User: A tyrosine sits in a loop among the aspartates of the self-protective colicin-like immunity protein from Pasteurella. How does this nanobody meet it?

Target: MVTPLIQFAIDFDKGKVSAFDFSDQYLDMWNSGDKTIGKHDKETGLVAAKIRSACDDYYPGDNYMIDENQFREEVRQYLSEINH

Starting nanobody: QVQLVESGGGLVQAGGSLRLSCAASGSTDGIRGMGWYRQAPGKERELVAAITYGGTTKYADSVKGRFTISRDNAKNTVYLQMNSLKPEDTAVYYCNFRKFLLGGGRRSIEEYWGKGTPVTVSS

Advisor: That tyrosine is target Y64, surrounded by binder Y37, L47, A50, N96 and R98. The binder's CDR2 loop hydrogen-bonds to target D57, while CDR3 arginines pair with target D21, D24 and D62. All structures and binding effects here are computed rather than measured, and may be mistaken. Each round is compared with the reference, the best design so far.

User: What does G35S+T56P+G104P do to the binder?

Advisor: Predicted binding is greatly reduced, and no reliable pose emerges. Binder G35 originally grazes target Y64, T56 rests on target I66, and G104 has no lasting contact. Serine may crowd the tyrosine, or the prolines may distort their loops.

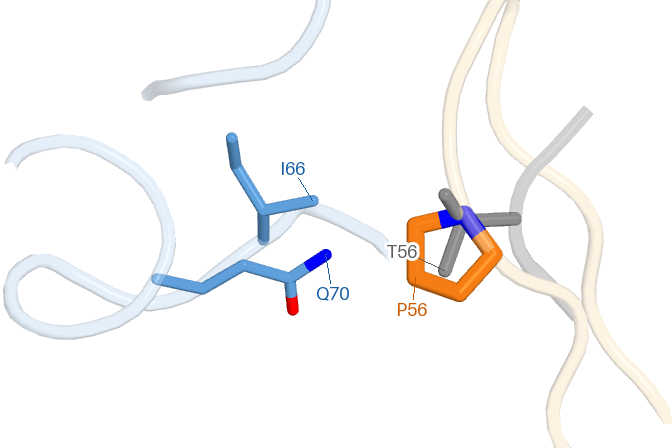
T56P is overlaid on the earlier pose near target I66 and Q70, with the old side chain gray, the new one orange and target residues blue. In every panel, a dashed line is a polar contact in that particular model; the text follows the consensus of the predictions, so the two can differ.

User: And G33L+N96H+G104N?

Advisor: It ranks far lower, without a trustworthy pose. In the reference, binder N96 hydrogen-bonds to target Y64, and G33 in CDR1 skims target Y64 and M65. Larger side chains may not fit there.

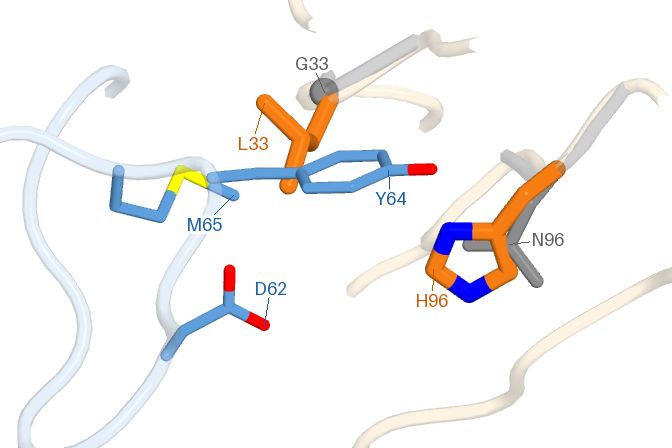
G33L+N96H is overlaid on the earlier pose beside target D62, Y64 and M65.

User: What about G33A+Y53W+R107K?

Advisor: Predicted binding is essentially unchanged, so the reference stays. Binder A33 gains packing against target Y64 and M65, but W53 loses a backbone hydrogen bond to target D57, and K107 loses the salt bridge to target D24. These may cancel out.

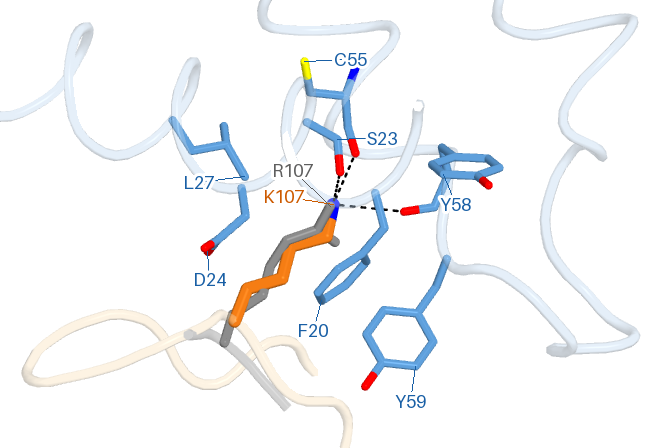
R107K is shown with target F20, S23, D24 and Y59.

User: How does A50M+F100V+G105R fare?

Advisor: Predicted affinity is much lower, and the binder cannot be placed reliably. Methionine may be too long where binder A50 meets target Y64. Valine also removes a CDR3 ring lying against target D56, Y59 and M65, so the cause is unclear.

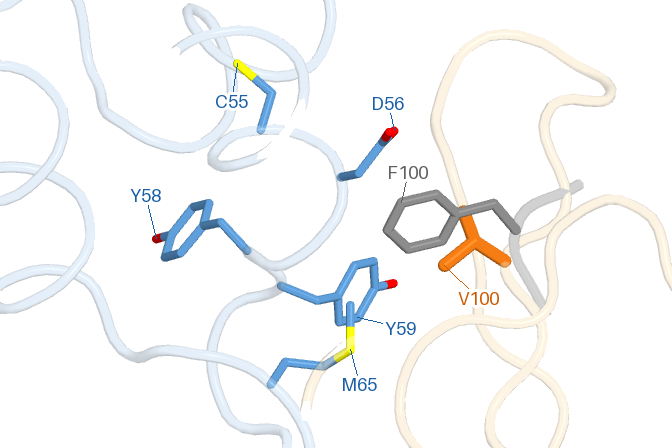
F100V is shown with target D56, Y59 and M65.

User: What happens with G54N+T56R+R98K+R107K?

Advisor: Predicted binding is improved, and this becomes the reference. In CDR2, N54 adds hydrogen bonds to target S53 and D57, while R56 forms salt bridges with target D57 and E74. Binder K98 keeps the bridge to target D62, but K107 gives up nearly all of the arginine's contacts. The CDR2 gains plausibly outweigh that loss, since hydrogen-bond donors suit this acidic patch.

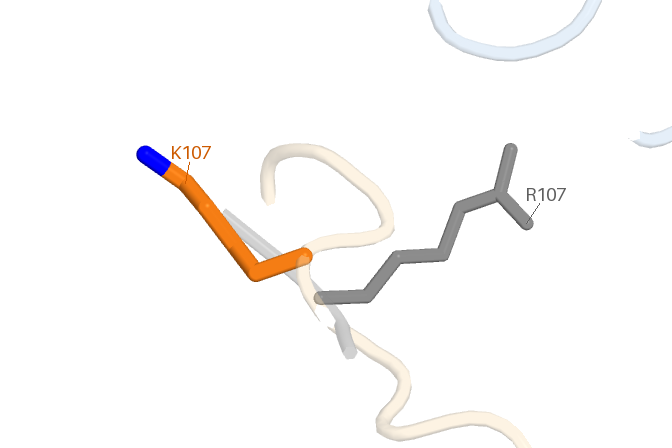
R107K is shown with the old binder overlaid on the new pose and no target residue near enough to draw.

User: And R32K+T52I+K98V+F100V?

Advisor: This is predicted to bind far more weakly, with no dependable pose. Isoleucine lacks the hydroxyl that lets binder T52 bond to target D57, and valine cannot replace the salt bridge from K98 to target D62. Either could leave a carboxylate short of a partner.

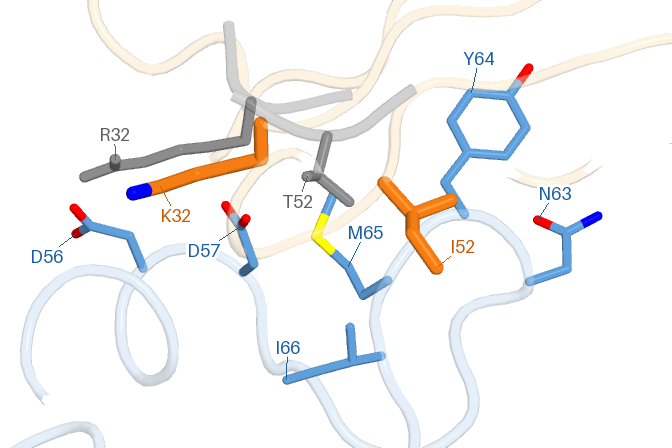
T52I+R32K is overlaid on the earlier pose near target D56, D57 and M65.

User: What does A50P+F100Y+S108T give?

Advisor: It ranks higher, and all three mutations carry forward. Binder Y100 keeps its ring against target Y59 and M65 and adds a hydrogen bond to target D62. Binder P50 still meets target Y64, framework L47 now packs against target N63 and Y64, and T108 only brushes target Y59. The new bond or a snugger fit around the target tyrosine could be responsible.

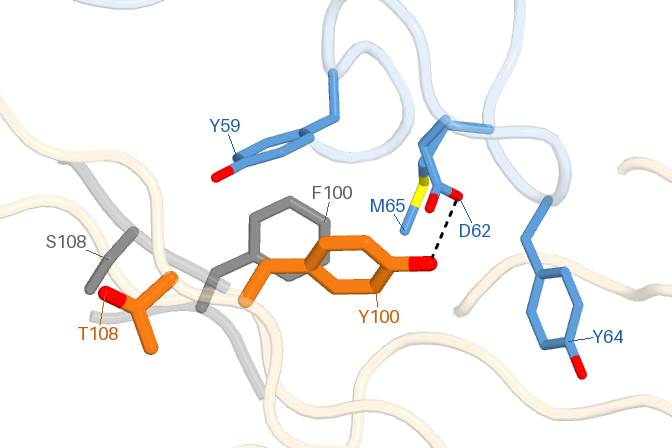
F100Y+S108T is shown with target Y59, D62, Y64 and M65.

User: How about P50A+Y53G+N54G?

Advisor: Predicted affinity is lower. Binder G54 keeps only a backbone hydrogen bond to target D57, and L47 slips off target Y64. Losing the asparagine's bonds probably contributes, and extra glycines may loosen CDR2.

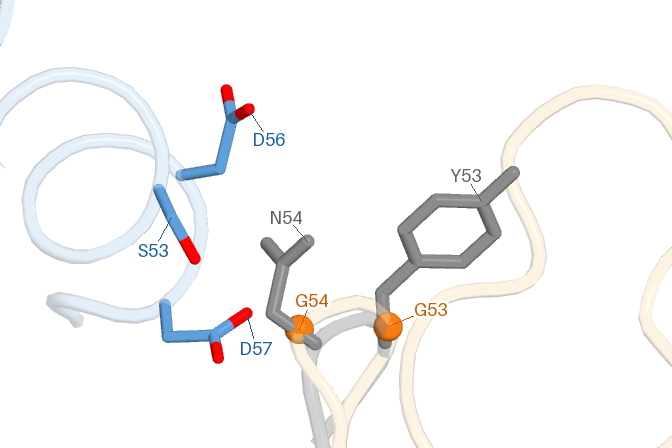
N54G+Y53G is shown with target S53, D56 and D57.

User: And Y53K+Y100N+K107V?

Advisor: It ranks about level with the reference, which is kept. Binder N100 loses the ring's contacts, and V107 hardly reaches the target. Binder K53 gains a salt bridge to target D56, though near the like-charged target R52, and N54 also bonds to that aspartate. These gains may offset the missing ring.

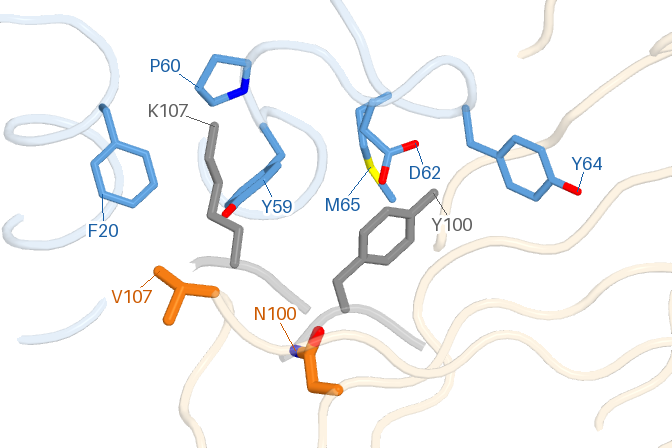
Y100N+K107V is shown with target F20, Y59, D62 and M65.

User: What follows from G55D+R56G+N96F+Y100V?

Advisor: The set is predicted to destabilize the complex severely, leaving no credible pose. It removes the binder side chains that pair with target D57 and E74 and hydrogen-bond to target Y64. The new aspartate may also repel target D57.

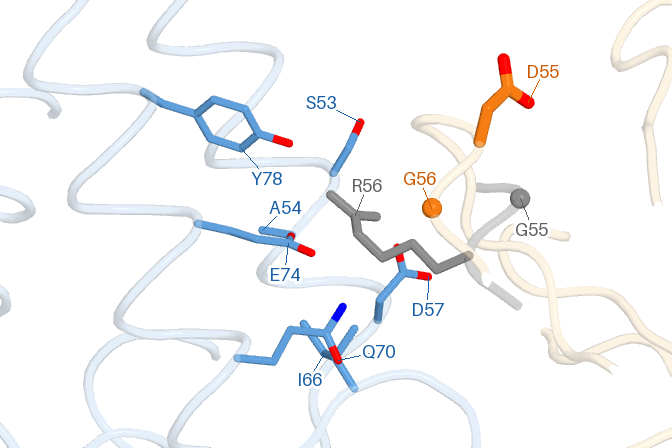
R56G+G55D is shown with target S53, D57, I66 and E74.

User: What about T52N+K98I+L102M?

Advisor: Predicted binding is sharply reduced, and the pose is uncertain. Isoleucine cannot reproduce the polar links from binder K98 to target D62 and N63. Asparagine, though polar, may fit poorly where binder T52 meets target D57 and M65.

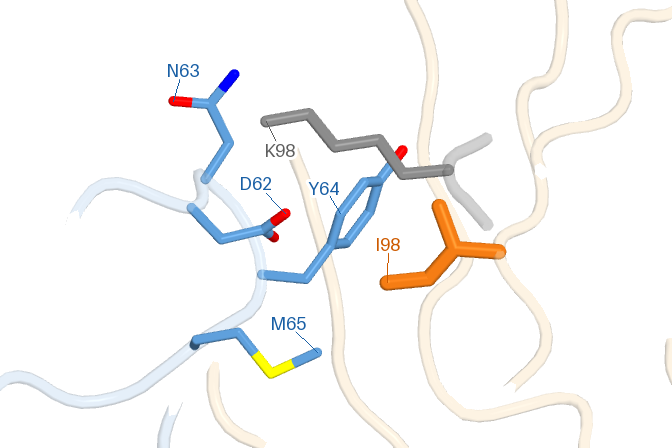
K98I is shown with target D62, N63, Y64 and M65.

User: And T52S+N96T+Y100H?

Advisor: It ranks much lower, and the binder shifts. Its S52 loses the hydrogen bond to target D57, T96 has no lasting contact, and H100 lies against target D56. Framework Y37 also leaves target Y64. Even conservative mutations seem able to upset this geometry.

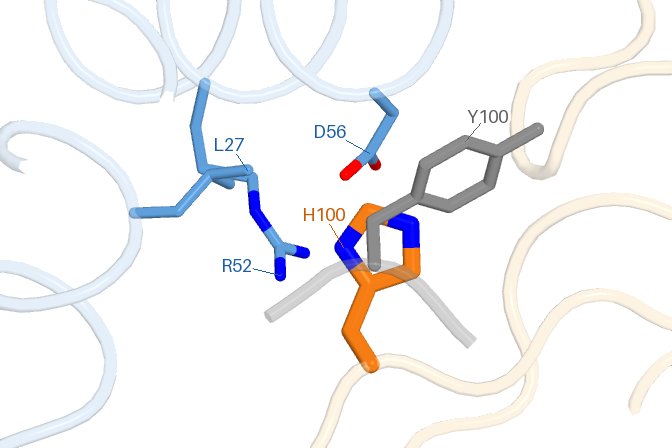
Y100H is shown near target L27, R52 and D56, with the old binder overlaid on the new pose.

User: How does R32K+G35L+K107D do?

Advisor: Much weaker binding is predicted, with no settled pose. Leucine at binder position 35 may collide with target Y64, and D107 brings negative charge toward an already acidic surface.

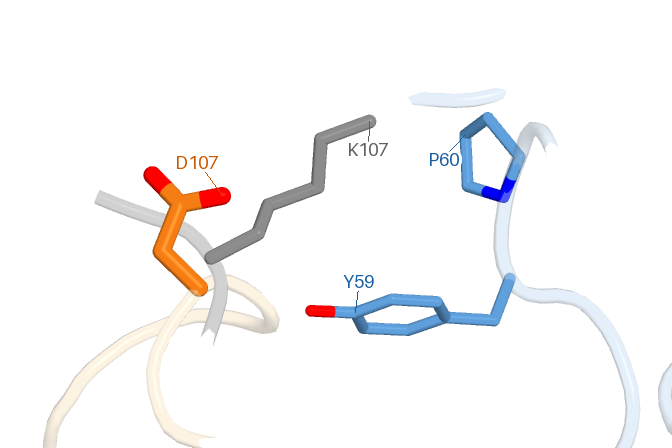
K107D is overlaid on the earlier pose beside target Y59 and P60.

User: What about R32N+G35V+Y100F?

Advisor: Predicted affinity is far lower, again without a reliable pose. Binder N32 lacks the charge that pairs with target D56, and F100 lacks the hydroxyl for target D62. Crowding of target Y64 by V35 would fit the other rounds that replace this glycine.

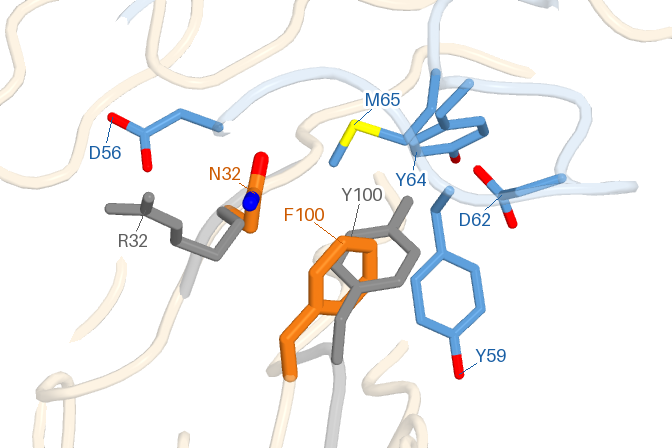
Y100F+R32N is overlaid on the earlier pose near target D56, Y59 and D62.

User: And R32N+R56K+Y100K+L102M?

Advisor: This ranks far lower, in a shifted pose. Binder N32 loses the salt bridge to target D56, while K56 keeps target D57 but loses E74. Binder K100 abandons target D62 and M65 and lies against target L27 and Y59. The losses may add up.

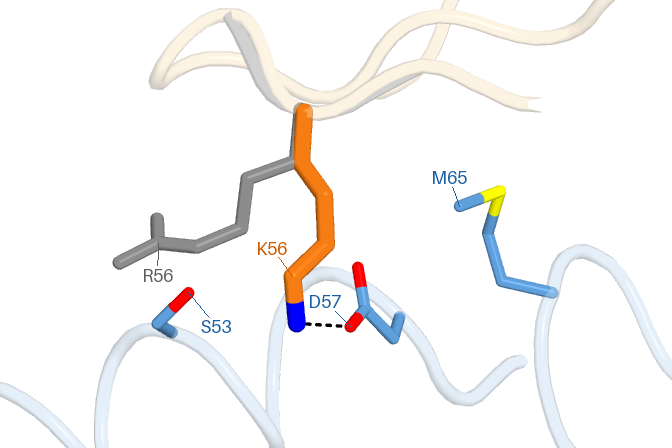
R56K is shown near target S53, D57 and M65, with the old binder overlaid on the new pose.

User: What does R56T+Y100F+K107R do?

Advisor: It is predicted to bind more tightly and becomes the reference. All three mutations restore starting residues. Binder R107 forms a salt bridge with target D24 and hydrogen-bonds to target S23 and the backbone of C55 and Y58. Binder T56 retains only packing on target I66, F100 loses the bond to target D62, and Y53 regains its backbone bond to target D57. Arginine's broad, charged tip, able to donate bonds in several directions, may more than repay the losses.

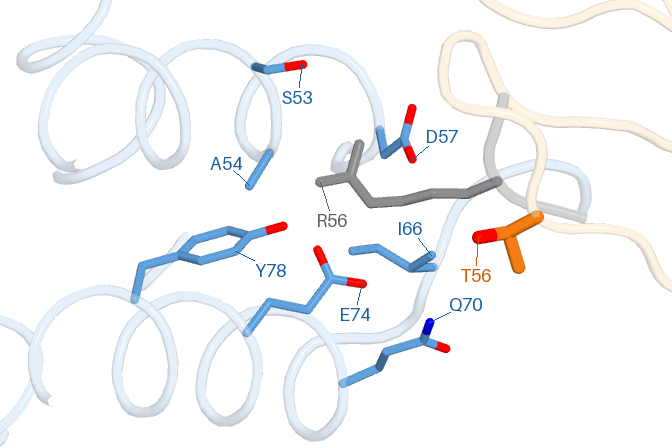
R56T is shown with target S53, D57, I66 and E74.

User: Which design is best overall?

Advisor: This latest reference, which ranks far higher than the start and differs from it by A50P+G54N+R98K+S108T.

Final nanobody: QVQLVESGGGLVQAGGSLRLSCAASGSTDGIRGMGWYRQAPGKERELVAPITYNGTTKYADSVKGRFTISRDNAKNTVYLQMNSLKPEDTAVYYCNFKKFLLGGGRRTIEEYWGKGTPVTVSS

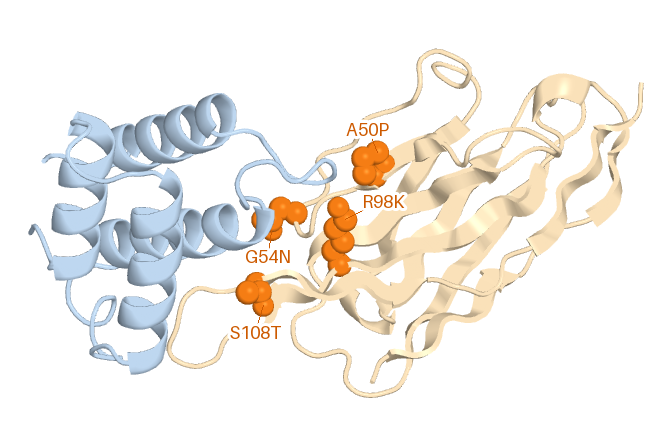
The whole complex shows the target in pale blue and the binder in pale orange, with side chains changed from the start as orange spheres.

User: So what does this target want from a binder?

Advisor: No round changes a single residue, so individual roles are inferred. The predictions favor a close fit around target Y64, built from binder Y37, L47, P50 and the hydrogen-bonding N96, with glycine at 35 leaving room.

They also favor donors and positive charges facing the aspartates: binder T52 and N54 for target D57, R32 for D56, lysine or arginine at 98 for D62, and R106 and R107 for the helix bearing D21 and D24. Placement seems to matter more than total charge, since threonine serves at binder position 56. An aromatic ring at 100 covers target Y59 and M65, though one variant loses it without ranking lower.

The predictions argue against enlarging binder G35, replacing T52 or N96, putting a hydrophobic residue at 98, or adding acidic side chains opposite this acidic surface.